Biochemist: How does a small protein grip a row of beta strands where greasy side chains sit among acidic ones and backbone groups need hydrogen-bond partners? That is the problem posed by this site on a DUF4183 domain-containing protein from Paenibacillaceae.

The target sequence is: MYSTGIVTNTRDTGTAATNVVLNVHNTNELSLTTIIRIVASVDSDTFYVAYLNGFVTPSGGYEVMTFNIAGNVAYEVQLLFDLTTNDGTLPALVSVYGIDEFGNPSVNQGFAPGDLYLSTQDFSL

The starting minibinder, 66 residues long, is: NNLPAEAYLKSDGQLYFQFNVEDYSEEFKKDLEELLKKIESLTAEEFLDEMISILEKNGVEVIYLQ

The two are predicted to dock like this:
């Protein structure tokens, strides 16, 4: 499982990001299954599952998914793939960004392919 | 207020689906958890077939897109 870790989403008034954008460019010869779980919190104390989505991207394909997380003061994006690599690197070009209500990237909420942490935790509930 | 899972399948094999884990039956939740535990051993085609089967078994409509 790959993760952003917990992202602080506060600012002086309201929340910083209103949406999280997941980008996947499947550079593999095989189709890629992506599972995304977004956990969020309105108080930084109790976290709930905001989204549990998935999609299949054909070889060479692109996917851009946007998830509304407005009103949450913290969130974490977790990714699971059906392809693995020998060195723990992502099986595709993947990025995650928090964006504000104007479509601008939120400060310190950008995760390029190398910024996602590989965890041994799974999605077991 | 049980909202069903939604699924959209495109002709090129792209599938989009959404789960609300807390609103699922225990049977659906068990099937989904078992599928996700083995996801790394499946091709996307195998995953797609199993996911569609689980969705249909649990009364989730798969909407086919052109």
């Amino acid at each position: 499982m790959y993760s952003t870790g917990i992202v602080t989403n506060t600012r002086d008034t309201g929340t910083a990001a209103t949406n999280v954008v997941l980008n996947v460019h499947n550079t593999n010869e095989l189709s890629l299954t992506t599972i995304i779980r977004i956990v969020a919190s309105v108080d930084s104390d109790t976290f709930y599952v905001a989204y549990l989505n998935g999609f299949v991207t054909p070889s060479g394909g692109y996917e851009v998914m946007t998830f509304n997380i407005a009103g949450n003061v913290a969130y974490e994006v977790q990714l699971l793939f059906d392809l693995t690599t020998n060195d723990g690197t992502l099986p595709a070009l993947v990025s995650v960004y928090g964006i504000d209500e104007f479509g601008n990237p939120s400060v310190n909420q950008g995760f390029a392919p190398g910024d996602l942490y590989l965890s041994t935790q799974d999605f077991s509930l | 207020n049980n909202l069903p899972a939604e699924a959209y399948l495109k002709s090129d094999g792209q599938l989009y689906f959404q789960f609300n884990v807390e609103d699922y039956s225990e049977e659906f939740k068990k099937d989904l958890e078992e599928l996700l535990k083995k996801i790394e051993s499946l091709t996307a085609e195998e995953f797609l077939d199993e996911m569609i089967s689980i969705l249909e078994k649990n009364g989730v409509e798969v909407i086919y897109l052109q």

Structural biologist: Every structure and outcome here comes from prediction, and none from measurement. In the starting model, the binder's second strand pairs with a target strand, with backbone hydrogen bonds from binder F17 to target G54 and from binder F19 to target L52. Binder Y16 lies against target F55, E63 and M65. From the binder's first two helices, L36, I39 and F47 gather around target I35.

Biochemist: What happens with F17P, Q18M, I39Y and L42V together?

Structural biologist: Predicted affinity is lower, so the start remains the working design. The variant has no reliable placement, leaving only the old contacts to reason from. Proline lacks a backbone NH and could disrupt pairing with target G54, while also removing the ring that covers target I35. Tyrosine may crowd the space binder I39 fills among target I35, L80 and D82. Binder Q18 rests on target N53 and loop residue L42 grazes target D82, but no swap can be blamed individually.

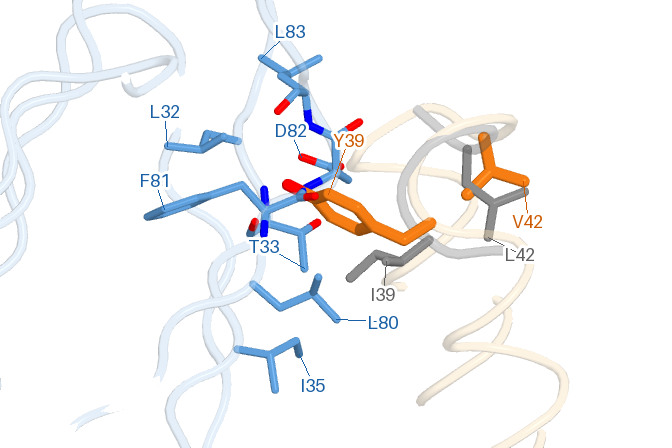
Binder swaps I39Y and L42V are laid onto the earlier pose, with old side chains gray, new ones orange and target residues, including I35, L80 and D82, blue. Each close-up shows one of several predicted models, with close polar atoms joined by dashes; the text follows the consensus of the predictions, so the two can differ.

Biochemist: And E40R alone, in the binder's first helix?

Structural biologist: Predicted affinity is about the same, and the swap is not kept. The glutamate lies against target T84, and the arginine reaches target D82 as well. A positive charge beside an aspartate sounds attractive, but this model shows no salt bridge.

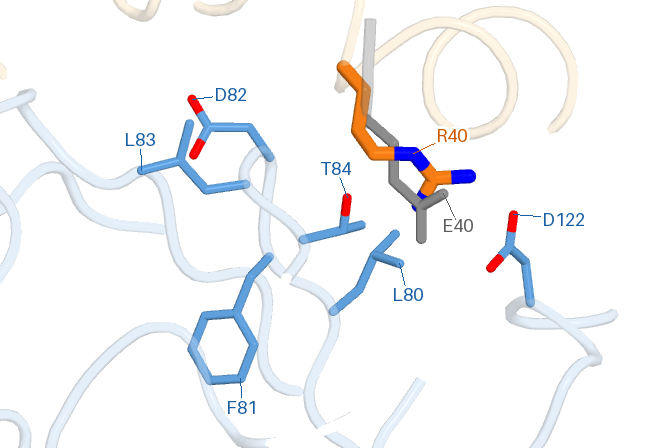
Binder swap E40R is shown with target D82, T84 and D122.

Biochemist: How about L15H, Q18M, F19Y and V21A, along the second strand and the following loop?

Structural biologist: They give lower predicted affinity and are set aside. No dependable pose emerges. Originally, binder F19 and V21 both cover target L52, binder Q18 meets target N53, and binder L15 skims target G54 through V56. Adding polar groups and trimming the valine may weaken the nonpolar cover over the paired strands, though that is an inference about the whole set.

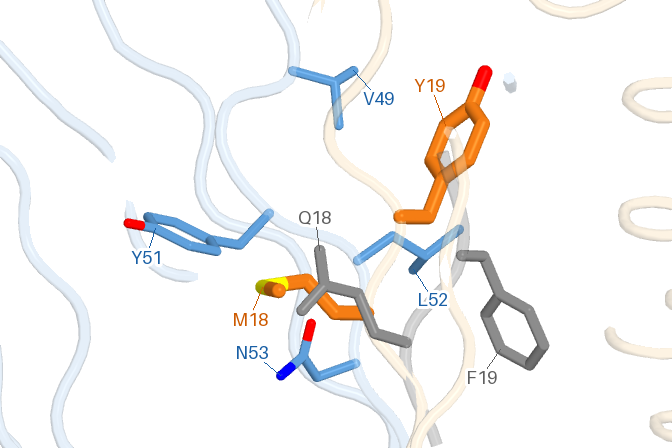
Binder swaps F19Y and Q18M appear with target V49, Y51, L52 and N53.

Biochemist: What about Y16H and Q18T on the strand, with I39Y and A44Y on the helices?

Structural biologist: Again predicted affinity is lower, and the working design stands. Where this variant would sit is uncertain. Histidine offers less surface than binder Y16 spreads over target F55 and M65, and threonine has less reach toward target N53. The new tyrosines need room where smaller residues fit, binder I39 by target L80 and binder A44 by target S31. Lost packing and crowding are both plausible.

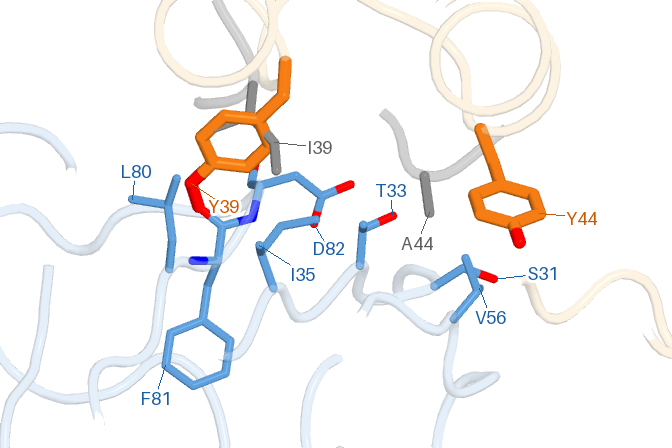
Binder swaps I39Y and A44Y are drawn with target S31, T33, I35 and L80.

Biochemist: How does the variant with Q14R, Y24L, L32I and E40R fare?

Structural biologist: Its predicted affinity is far higher, and it becomes the working design. Binder R14 keeps the glutamine's contact with target P58 and adds a salt bridge to target E63. Binder R40 lies along target D82 and T84 and now pairs with target D122. Binder residue 32 goes from brushing target L52 to packing against L125, the target's last residue, which binder L24 also grazes where the tyrosine had no lasting contact.

Complementing the target's acids and covering its nonpolar tail could both help. Since E40R alone changes little, the gain seems to need at least one of the other swaps.

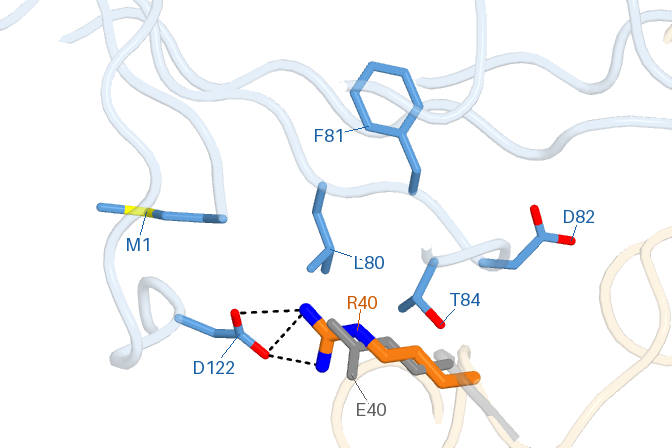
Binder swap E40R is seen among target M1, D82, T84 and D122.

Biochemist: What does L48T, in the second helix, do on that background?

Structural biologist: Predicted affinity is higher, so T48 joins the working design. The leucine has no consistent target contact, and the threonine only just reaches target V56. Elsewhere, binder R14 gains a hydrogen bond to the backbone of target Y62, and binder V21 gains contact with target V49. The smaller side chain may let the binder settle differently, but its own contact hardly explains the result.

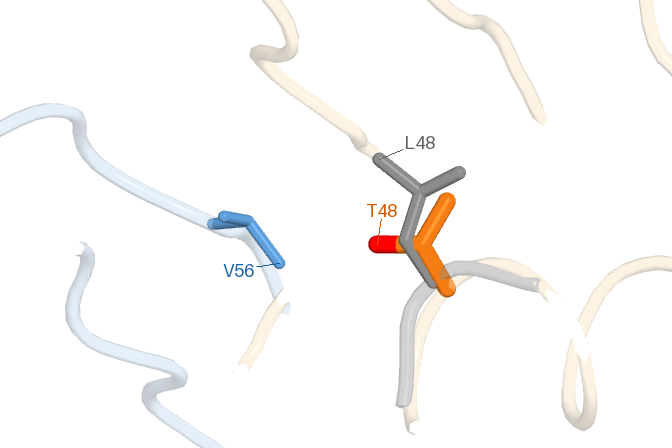
Binder swap L48T is shown beside target V56.

Biochemist: Suppose the swaps are D12G, R14I, Q18M and R40F?

Structural biologist: Then predicted affinity is far lower, and none is kept. Binder I14 still touches target P58 but loses the salt bridge to target E63 and the hydrogen bond to target Y62. Binder F40 adds contact with target L80 but cannot pair with target D122. The glycine gives up a faint touch on target P58, while the methionine stays on target N53. Packing between binder L15 and target V56 also disappears. Losing both charge pairs is a plausible cause, though neither is tested alone.

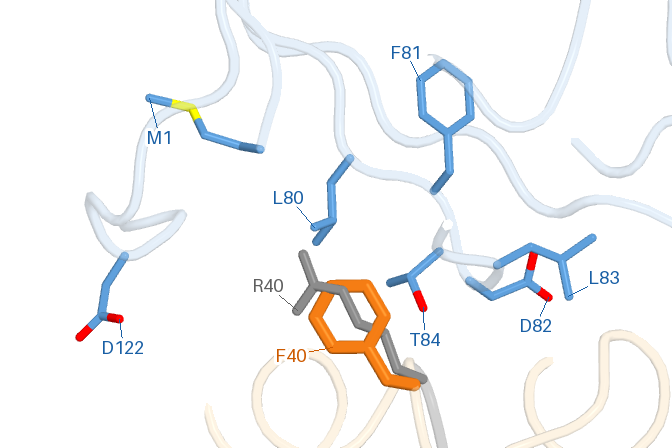
Binder swap R40F appears with target L80, D82, T84 and D122.

Biochemist: And R14N, E33N, R40W and F47H?

Structural biologist: This variant is also far lower in predicted affinity and is dropped. It finds no convincing position on the target. Both salt-bridging arginines are gone, and asparagine may be too short to copy the hydrogen bond from binder E33 to the backbone of target L125. Histidine also puts a smaller, more polar ring where binder F47 meets target T33.

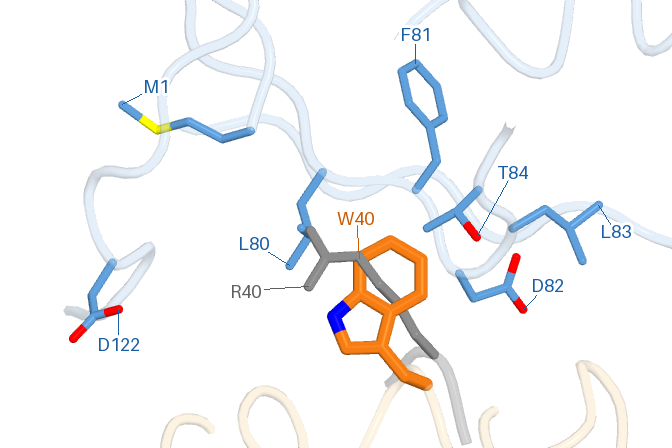
Binder swap R40W is drawn with target L80, D82, T84 and D122.

Biochemist: What comes of Y16F, F17H, L36M and F47T?

Structural biologist: Far lower predicted affinity, so the working design is unchanged. The new contacts cannot be trusted. Beforehand, binder F17 and L36 flank target I35, binder F47 rests on target T33, and binder Y16 hydrogen-bonds to target E63. Histidine and threonine would make the hydrophobic cluster smaller and more polar, perhaps unsettling the binder's own fold too.

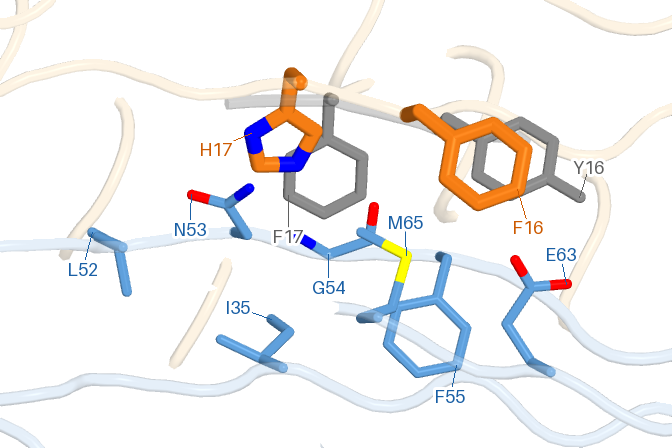
Binder swaps F17H and Y16F are shown with target I35, G54, F55 and E63.

Biochemist: What about L36I by itself?

Structural biologist: Predicted affinity holds roughly level, and leucine stays. Either isomer reaches target I35 from the first helix. Binder F47 gains contact with that residue as binder F17 loses it, and binder V21 leaves target V49. The cluster seems able to redistribute its packing while it remains hydrophobic.

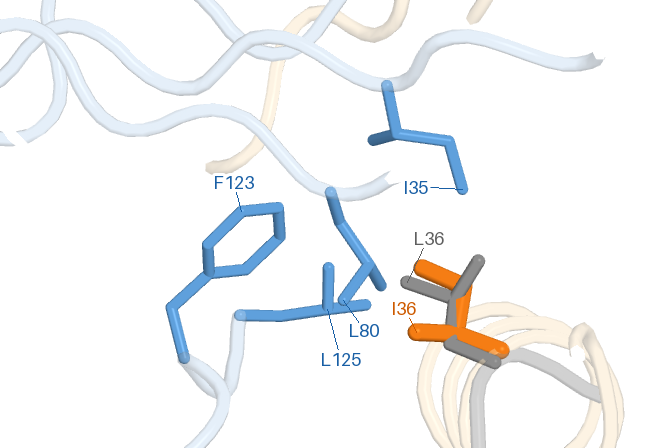
Binder swap L36I appears with target I35, L80, F123 and L125.

Biochemist: And the combination of L15F, K30R, E33M and I39V?

Structural biologist: There is little change in predicted affinity, and it is not adopted. Binder F15 keeps the packing and backbone hydrogen bond that L15 makes with target V56 in the working design. Binder residue 30 has no steady partner either way. Methionine loses the hydrogen bond to target L125 but lies against target S124 and L125. Valine retains target L80 and D82 while letting go of target T33 and I35, and binder F47 picks up the latter, possibly compensating.

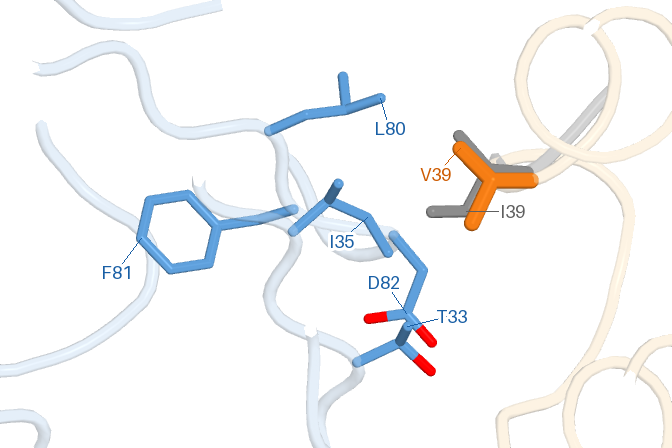
Binder swap I39V is seen with target T33, I35, L80 and D82.

Biochemist: How do L15F, Q18S, I32V and R40H compare?

Structural biologist: They roughly match the working design in predicted affinity and do not replace it. Binder F15 stays on target V56 and binder V32 on target L125, while the serine only skims target L52 and N53. Histidine loses the salt bridge to target D122 but hydrogen-bonds to the backbone of target F81 and D82, and binder E45 gains a hydrogen bond to target S31. That salt bridge therefore looks replaceable, at least when other polar contacts form.

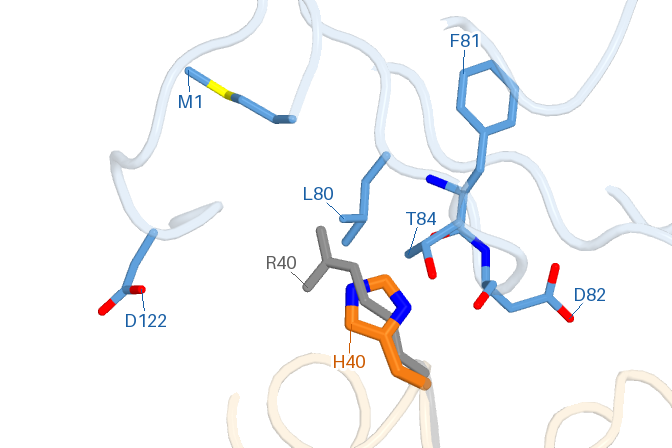
Binder swap R40H is shown with target F81, D82, T84 and D122.

Biochemist: What is predicted for Y16L, F17S, I39D and F47H?

Structural biologist: Affinity is predicted to be far lower, and the swaps are discarded. No clear binding arrangement remains. The set replaces the aromatic residues covering target F55, I35 and T33. It also puts a carboxylate where binder I39 meets target L80 and D82, risking both buried charge and repulsion. Any of these could contribute.

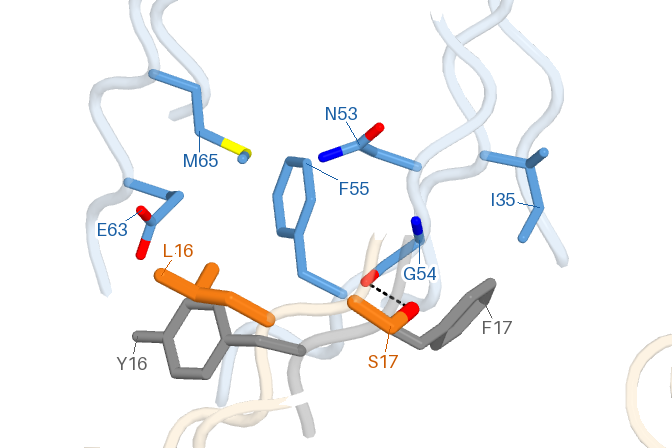
Binder swaps F17S and Y16L appear with target I35, G54, F55 and M65.

Biochemist: What does Y16F do alone?

Structural biologist: It leaves predicted affinity essentially unchanged, and tyrosine is retained. Phenylalanine still covers target F55, E63 and M65, although the hydrogen bond to E63 goes, as does binder Q18's contact with target N53. The hydroxyl appears dispensable, which suggests that the earlier variant containing Y16F owes its drop to the other swaps or to the combination.

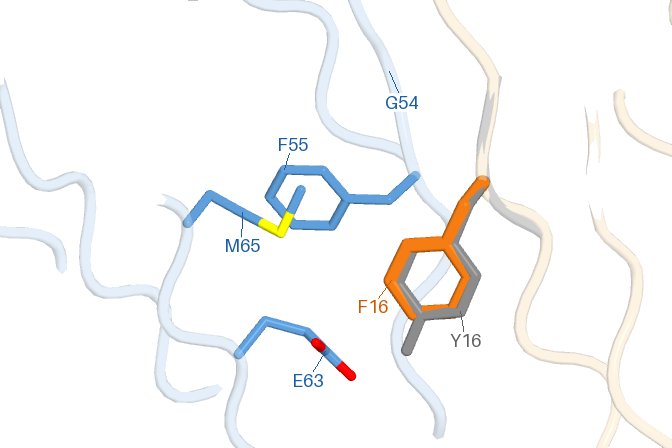
Binder swap Y16F is drawn with target G54, F55, E63 and M65.

Biochemist: And I39L?

Structural biologist: Predicted affinity is similar, so isoleucine remains. Leucine trades target I35 for target F81 while keeping target T33, L80 and D82. Binder R40 gains a hydrogen bond to the backbone of target F81, and binder Q18 slips off target N53. As with valine, a modest aliphatic side chain seems sufficient here.

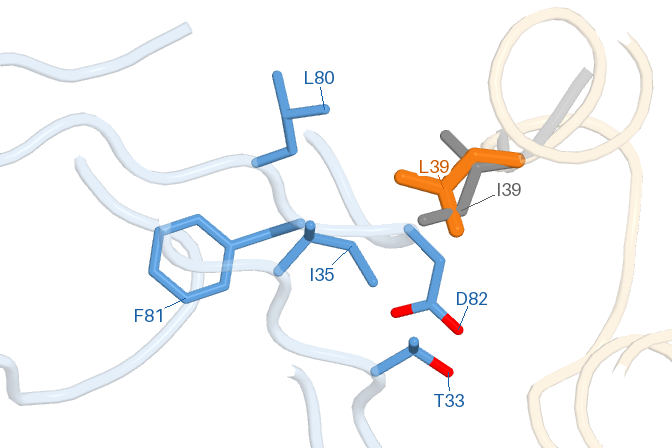
Binder swap I39L is shown among target T33, I35, L80, F81 and D82.

Biochemist: What about V21M, in the loop after the second strand?

Structural biologist: It makes no appreciable difference to predicted affinity and is not carried forward. Both side chains touch target V49 and L52, so the extra length finds no new partner.

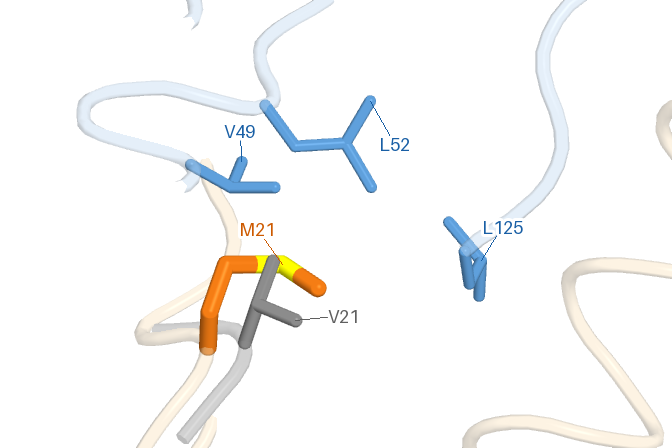
Binder swap V21M appears with target V49, L52 and L125.

Biochemist: And L15F on its own?

Structural biologist: Predicted affinity stays about where it is, and leucine is kept. Both residues lie against target V56 and make the same backbone hydrogen bond to it. That bond uses no side-chain atoms, and the larger ring apparently adds little.

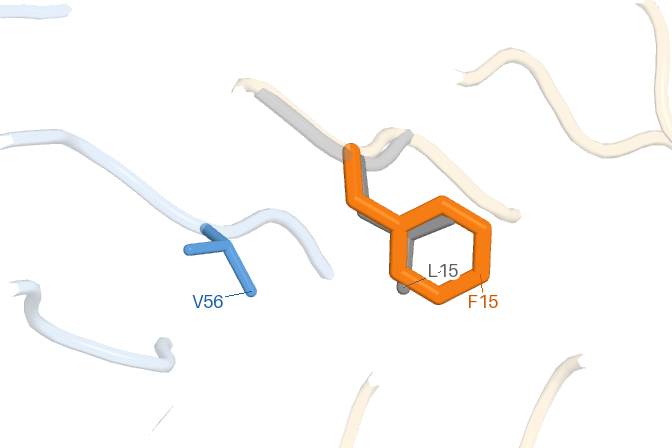
Binder swap L15F is drawn beside target V56.

Biochemist: Which design ranks best overall?

Structural biologist: The working design carrying Q14R, Y24L, L32I, E40R and L48T. Its predicted affinity is far higher than that of the start, and its interface is modelled with confidence.

Its sequence is: NNLPAEAYLKSDGRLYFQFNVEDLSEEFKKDIEELLKKIRSLTAEEFTDEMISILEKNGVEVIYLQ

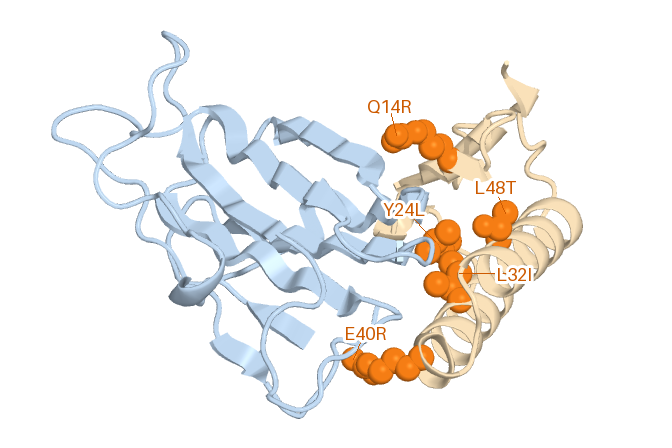
The whole final complex shows the target in pale blue, the binder in pale orange and the side chains that differ from the start as orange spheres.

Biochemist: So what does this target want from a binder?

Structural biologist: The predictions favor a paired strand, with binder residues 15, 17 and 19 hydrogen-bonded to the backbone of target V56, G54 and L52. Around it they favor nonpolar binder side chains: leucine or phenylalanine at 15, tyrosine or phenylalanine at 16, phenylalanine at 17, 19 and 47, valine or methionine at 21, and medium aliphatic residues at 36 and 39.

At the edges, they favor binder R14 facing target E63, arginine or perhaps histidine at binder position 40 near target D82, and isoleucine or valine at binder position 32 against target L125. Threonine at binder position 48 is the only swap with a predicted benefit in isolation.

They argue against proline in the pairing strand, small or polar replacements for binder F17 and F47, tyrosine or aspartate at binder position 39, and removing both interface arginines together. Those warnings all come from combined swaps, so the predicted cost of each alone remains uncertain.